The target is a DUF3168 domain-containing protein from Pseudomonadota.

Target sequence: MRAESILYALLGASPGLAALVGTRIYLDTRPEEDALPAVVYELIHEKQDDARIGEPETVTARLQVNCLAAMAEDAVAVREAVRLACHNRSGTIAGYTVIACLEESAGPDSYDHLVNIYAKPMDFILHYLRETS

Starting minibinder: MEFVKETEAPAGYRVFHFRLGREEKLKVFLSPKGNLRVRYYKDGYRLMFKLYKSPEDLEKALRDVEALR

The predicted pose of the binder on its target:
């Protein structure tokens, strides 16, 4: 778990996000009936980039952050906090050299009628060096 | 559709992985309470994220996936 650790560190470092979701930042799956608002993130795909001999290996990863809330406007606020936490970040994060983390459009917003939860996604393309520094 | 493997996910979920075709994947998440959550992926991109009430609704989930293919 390299890309997931990088994104978790970015999310966890955001005071704006913490004000909305506290520590409710979950990898892959949220415990049923846990409090809202919350975020759930998932690694969608990653690819190790080709490298010349003697050059560091880089990885390009796509992650999705799903912003969950009981009210639509709260899910929008959480998604904006997620964007501010992660978009256009670089440097040493979770022990990795991060070249870039850039927001991208995700699939559609949704509402889960069974549990009455709004879900508003945001994707990030993460470029980073495979090896820790 | 080919079953690939079963894995565990956080919060007590069991995840059943399926291959639907070239660069098409389906993950069926079974919660501790028996609810299904289905994710459909194509070309490294997640196209569906939907809850289904029980394992009996799997065929409905597969029809919903087919509509996106």
């Amino acid at each position: 778990m390299r890309a997931e650790s990088i994104l978790y560190a970015l999310l966890g470092a955001s005071p704006g996000l913490a004000a909305l979701v506290g520590t409710r930042i979950y990898l892959d799956t949220r415990p049923e009936e846990d409090a809202l608002p919350a975020v759930v993130y998932e690694l969608i795909h990653e690819k190790q980039d080709d490298a010349r001999i003697g050059e560091p290996e880089t990885v390009t990863a796509r992650l999705q952050v799903n912003c969950l809330a009981a009210m639509a406007e709260d899910a929008v606020a959480v998604r904006e906090a997620v964007r501010l936490a992660c978009h256009n970040r670089s440097g040493t994060i979770a022990g990795y050299t991060v070249i870039a983390c850039l927001e991208e459009s995700a699939g559609p917003d949704s509402y889960d009628h069974l549990v009455n939860i709004y879900a508003k996604p945001m994707d990030f393309i993460l470029h980073y060096l495979r090896e820790t520094s | 559709m080919e079953f690939v493997k079963e894995t565990e996910a956080p919060a007590g979920y069991r995840v059943f992985h399926f291959r639907l075709g070239r660069e098409e994947k389906l993950k069926v998440f079974l919660s501790p309470k028996g609810n299904l959550r289905v994710r459909y992926y194509k070309d490294g991109y997640r196209l569906m994220f939907k809850l289904y009430k029980s394992p009996e609704d799997l065929e409905k989930a597969l029809r919903d996936v087919e509509a996106l293919r």

Every structure here is computed, and every binding outcome is inferred from those models rather than measured.

## Round 1: R46→T

The R46→T variant's predicted affinity is far lower than that of the starting design. On binder strand 5, R46 forms a salt bridge with target E42 and hydrogen-bonds to target Q64. Threonine is probably too short to reach either, although the variant cannot be placed reliably enough to check. The start remains the running best.

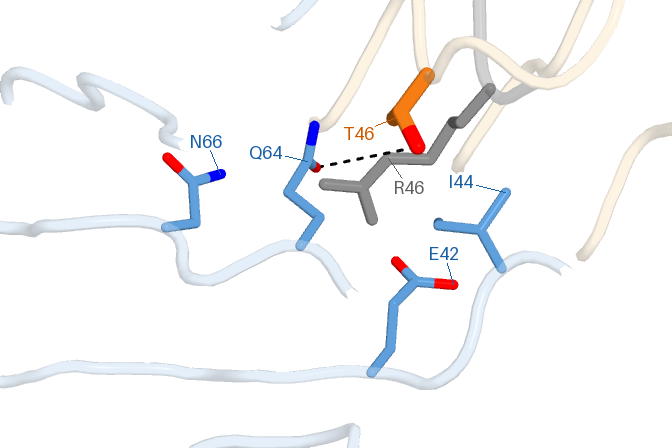
R46→T, with the old side chain in gray, the new one in orange, and target E42, I44, Q64 and N66 in blue. These views use one predicted model apiece and draw its polar contacts as dashes; only those that persist from model to model count as bonds in the text.

## Round 2: Y45→R + L51→R

With Y45→R + L51→R, the binder is expected to bind less readily. On strand 5, Y45 rests against target R62; its replacement hydrogen-bonds to the target's S105 backbone but puts a positive charge beside R62. Binder R51 gains a salt bridge to target D112 while binder R37 loses its own. Charge repulsion and competition for D112 are both plausible costs, and the pair cannot separate them. Neither mutation is kept.

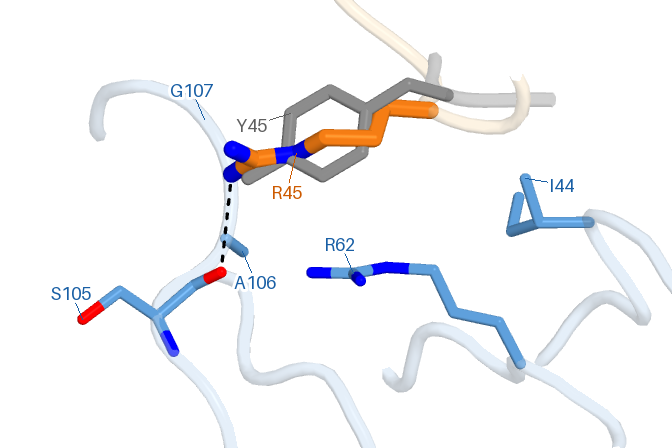
Y45→R beside target I44, R62, S105, A106 and G107.

## Round 3: A9→T

Here A9→T raises predicted binding. The alanine on binder strand 1 only grazes target T29, whereas threonine sits against target D28 and T29 and hydrogen-bonds to the latter. A small polar side chain seems to suit this loop, even though the binder's P10 backbone bond to T29 and R37 salt bridge to target D112 disappear. T9 is carried forward.

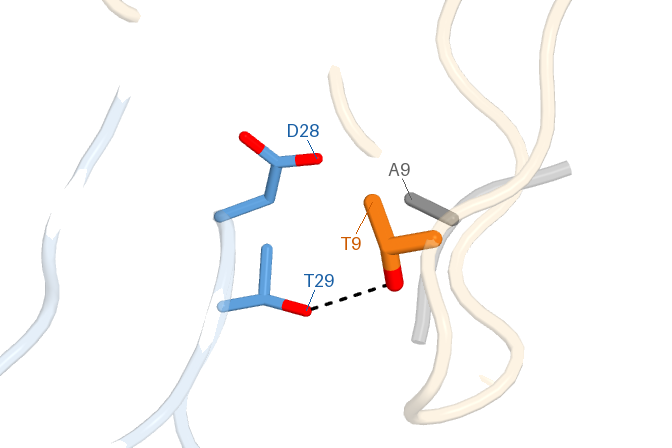
A9→T next to target D28 and T29.

## Round 4: N35→R

Carrying N35→R, the binder is predicted to attach more firmly. This strand 4 position trades a hydrogen bond to target E32 for glancing contact with target E32, L114 and V115. Meanwhile, binder R37 regains its salt bridge to target D112, and binder L51 meets L114 again. The benefit may come through those neighbours, or from extra positive charge near an acidic loop. R35 joins the running best.

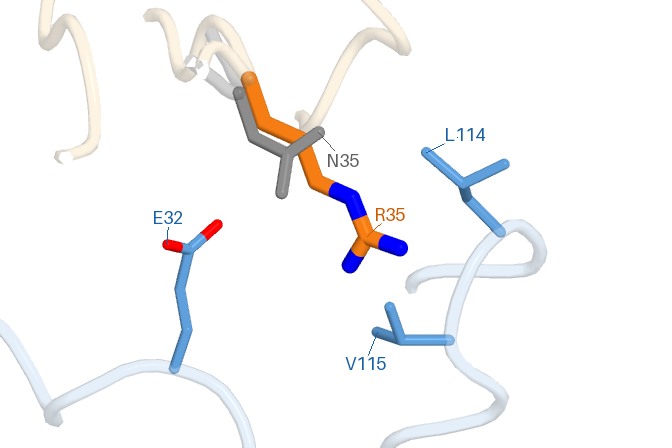
N35→R with target E32, L114 and V115.

## Round 5: L51→V

The L51→V variant's modelled affinity is about the same as that of the running best. Valine preserves the backbone hydrogen bond to target D112 and the nonpolar contact with target L114 and V115, so either aliphatic side chain apparently serves. Nearby contacts shift, including loss of the binder's R37 salt bridge, with no clear net effect. L51 stays.

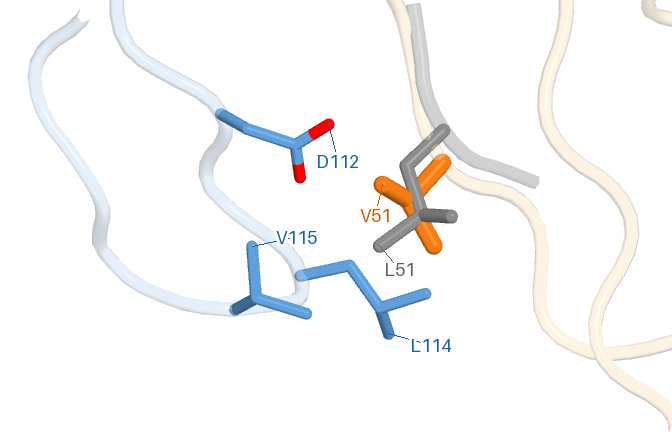
L51→V against target D112, L114 and V115.

## Round 6: A11→K

With A11→K, the binder is predicted to bind far less readily. Both residues lie against target P31 from a binder loop, and the only contact lost is between binder F49 and target A119. That does little to explain so large a drop; perhaps a long, charged side chain is costly to fit against the proline. A11 is retained.

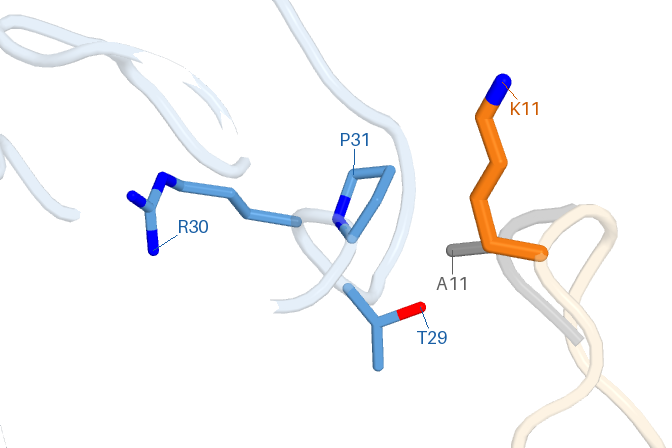
A11→K near target T29, R30 and P31.

## Round 7: R35→V

Here R35→V lowers computed binding. Valine still brushes target E32 but no longer reaches target L114 or V115, and the salt bridge from binder R37 to target D112 goes. That bridge also vanishes in round 5 without a clear penalty, so arginine's length or charge may be the more important loss. The running best keeps R35.

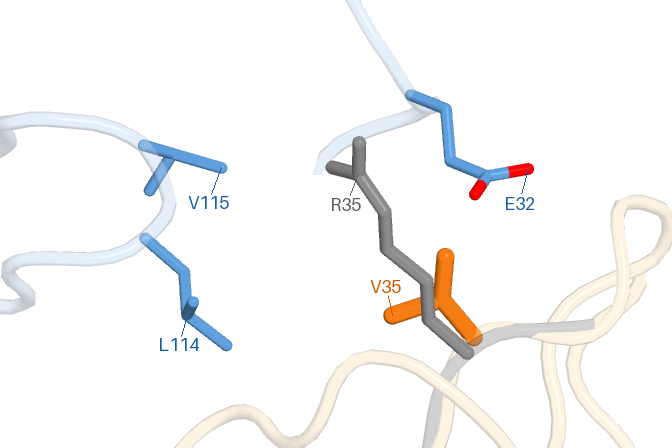
R35→V with target E32, L114 and V115.

## Round 8: R39→A

Carrying R39→A, the binder is expected to hold the target more firmly. On strand 4, R39 hydrogen-bonds to the target's D28 backbone and pairs with target E42, while alanine makes no lasting contact. The contacts therefore don't explain the gain. One possibility is relief of charge crowding, since binder K27 and R46 also engage E42 in the starting design. A39 is carried forward.

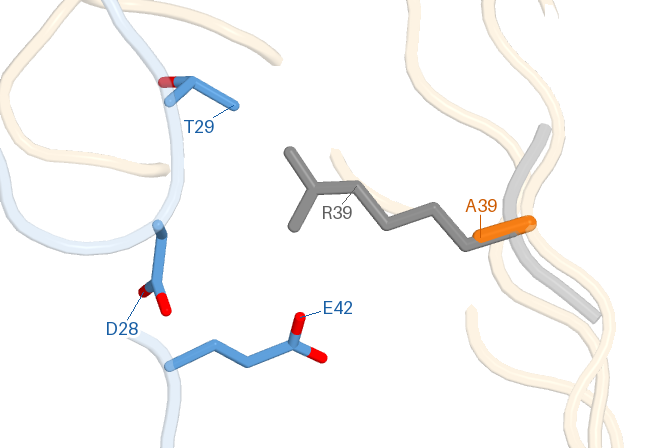
R39→A facing target D28, T29 and E42.

## Round 9: A11→S

The A11→S variant's predicted affinity is lower than that of the running best. Serine keeps the contact with target P31 and adds hydrogen bonds to target T29, including its backbone. A hydroxyl must shed water to make such bonds, and they may not repay that cost. Together with the lysine result, this suggests that binder position 11 prefers something small and nonpolar. Alanine stays.

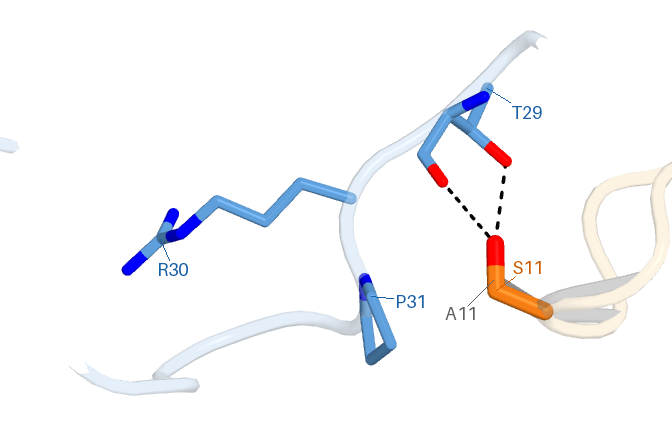
A11→S near target T29, R30 and P31.

## Round 10: Y41→K

With Y41→K, the binder is modelled as binding far less readily. The strand 4 tyrosine lies across target E42 and I44 and hydrogen-bonds to E42. Lysine could in principle pair with the glutamate, but it lacks the broad ring that probably makes this site work. The variant has no dependable docked arrangement to inspect, and Y41 is retained.

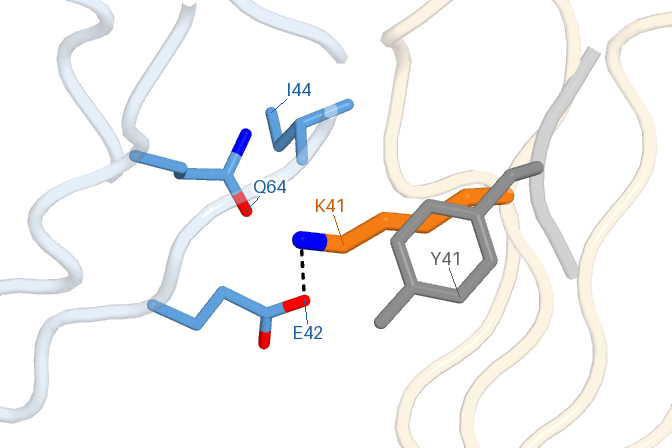
Y41→K beside target E42, I44 and Q64.

## Round 11: R46→Q

Here R46→Q raises predicted binding. Glutamine gives up the salt bridge to target E42 but keeps a hydrogen bond to target Q64. Read alongside threonine in round 1, this suggests that binder position 46 needs reach and a polar tip more than a positive charge. Q46 enters the running best.

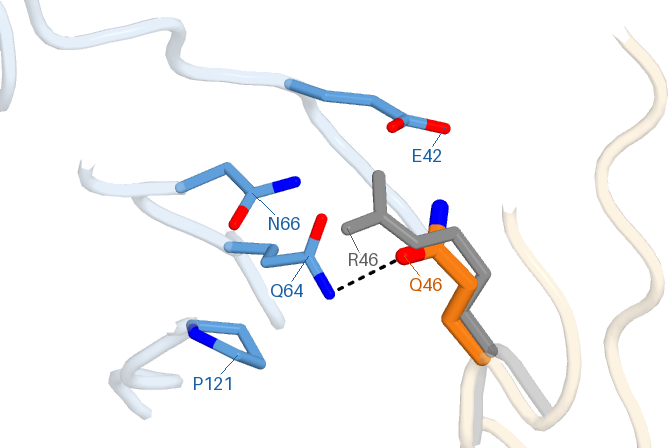
R46→Q among target E42, Q64, N66 and P121.

## Round 12: R22→E

Carrying R22→E, the binder is expected to attach with about equal firmness. Neither residue makes sustained contact with the target from this binder loop, which is presumably why even a charge reversal matters so little. The mutation is not kept.

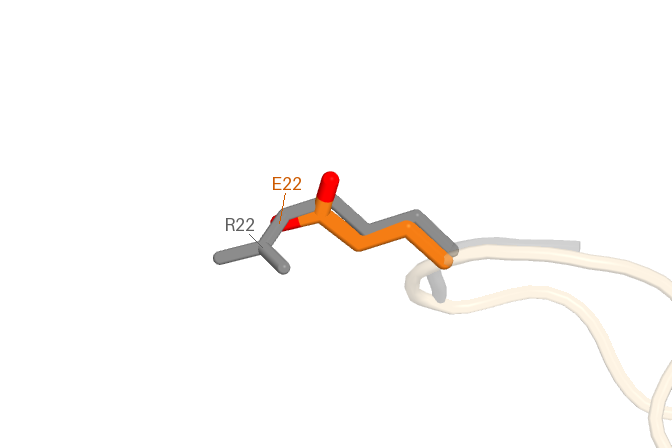
R22→E, with no target residue close enough to be drawn.

## Round 13: F29→I

The F29→I variant's computed affinity is far below that of the running best. F29, on binder strand 3, presses against target T29. Isoleucine is also hydrophobic, so the ring's size and flat shape probably matter, either for covering T29 or for supporting neighbouring binder residues. The variant's placement is too uncertain to say which. F29 stays.

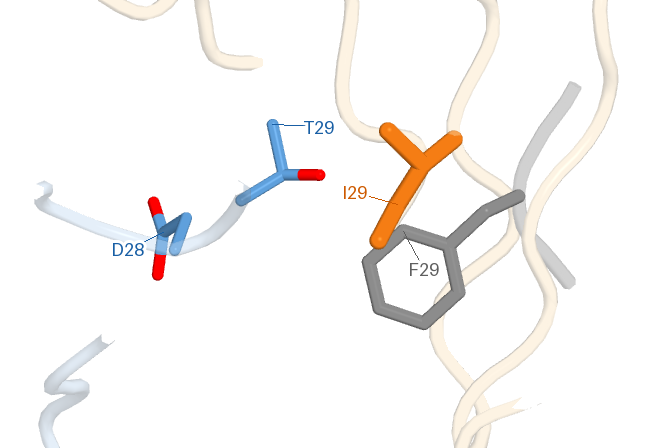
F29→I next to target D28 and T29.

## Round 14: A39→R + F49→N

With A39→R + F49→N, the binder is predicted to bind more readily. The restored R39 again bonds to the target's D28 backbone and pairs with target E42. On strand 5, F49 only skims target N66, S110, D112 and A119, and asparagine retains just a light touch on N66. Binder Q46 switches from target Q64 to E42 and I44, while binder G44 loses its backbone bond to target R62.

Arginine may fit better than in round 8 now that position 46 is neutral, or replacing a poorly buried ring near polar residues may supply the gain. Neither mutation is tested alone in this background, and both are carried forward.

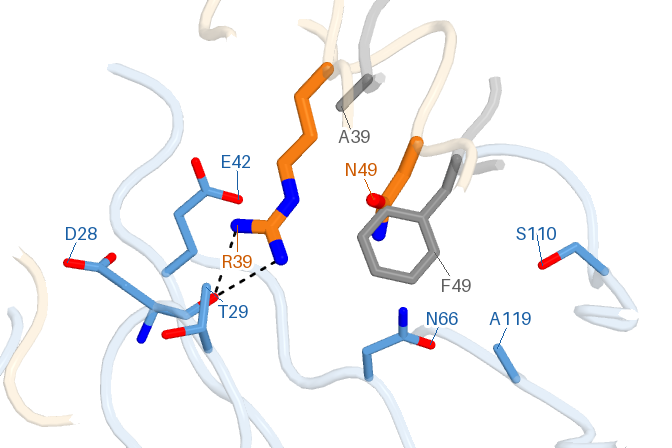
A39→R + F49→N with target D28, T29, E42, N66, S110 and A119.

## Round 15: Q46→R

Here Q46→R lowers modelled binding. Arginine keeps the contact with target I44, turns the hydrogen bond with target E42 into a salt bridge, and reaches target Q64. Despite those attractive contacts, glutamine is favored with either alanine or arginine at binder position 39. A reasonable inference is that E42 already has enough positive partners. Q46 stays.

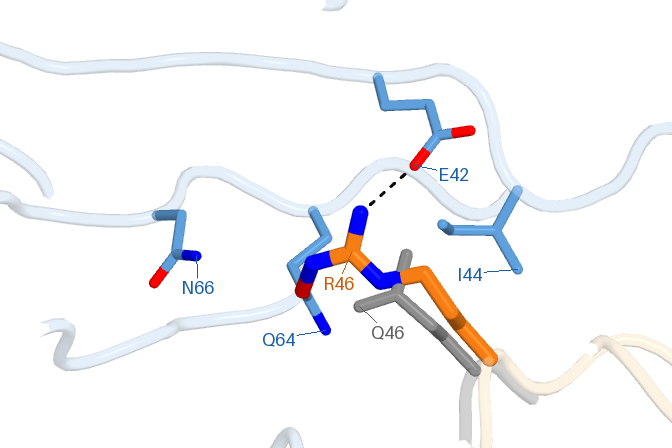
Q46→R among target E42, I44, Q64 and N66.

## Round 16: Y45→L

Carrying Y45→L, the binder is predicted to attach about as firmly as before. Leucine loses the tyrosine's hydrogen bond to target R62 but still leans against that side chain. Uncharged bulk appears sufficient here, and the running best keeps Y45.

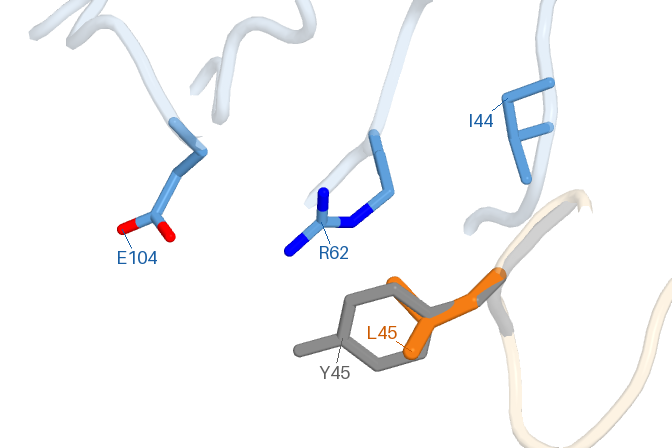
Y45→L beside target I44, R62 and E104.

## Round 17: S31→F

The S31→F variant's predicted affinity is far lower than that of the running best. On binder strand 3, serine hydrogen-bonds to target E32; phenylalanine touches target T29 and E32 but cannot make that bond. Binder T9, Y13 and K33 also lose their hydrogen bonds to target T29, R30 and E32, respectively. New contacts from binder Y13 and R35 apparently fail to compensate, suggesting that the ring disturbs the fit along the whole loop. S31 is retained.

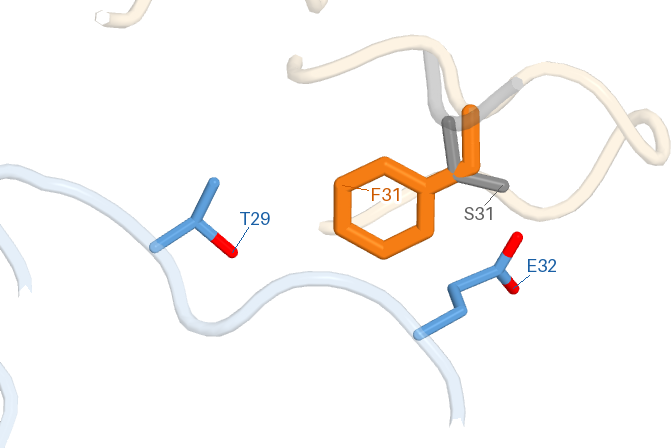
S31→F against target T29 and E32.

## The overall best and what the target wants

The best design is the round 14 variant, which differs from the start by A9→T + N35→R + R46→Q + F49→N. Its predicted binding is far better than the start's, and its interface is modelled with confidence.

Final sequence: MEFVKETETPAGYRVFHFRLGREEKLKVFLSPKGRLRVRYYKDGYQLMNKLYKSPEDLEKALRDVEALR

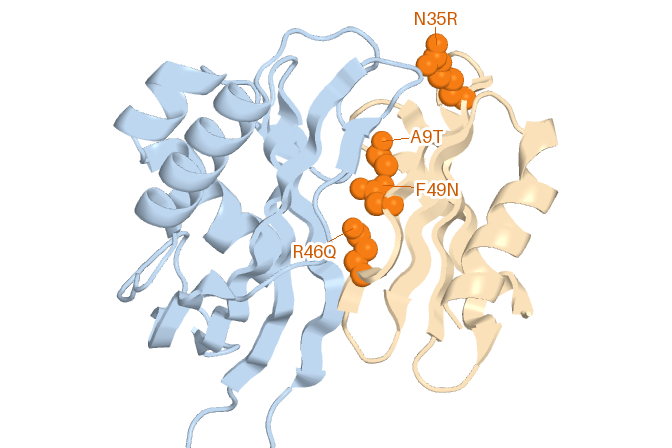
The final complex, with the target in pale blue, the binder in pale orange, and side chains that differ from the start as orange spheres.

Along the target loop from D28 to E33, the predictions favor a close fit: on the binder, a hydrogen-bonding threonine at 9, alanine at 11, an aromatic ring at 29 and a small polar serine at 31. Binder Y13 and K33 also contact this loop, though neither is varied.

Around target E42 and I44, they favor binder Y41 and a long, neutral, polar glutamine at 46, with binder K27 and R39 supplying salt bridges. R39 is supported only in combination with Q46 and N49. Near target D112, L114 and V115, the favored binder has arginine at 35, the R37 salt bridge, and leucine or valine at 51. Against target R62, tyrosine or leucine serves at binder position 45.

The predictions argue against bulk at binder position 31, lysine or serine at 11, losing the rings at 29 or 41, and short branched residues at 35 or 46. They also call for care with extra arginines: R46 trails glutamine despite its salt bridge, and the pair at 45 and 51 weakens expected binding.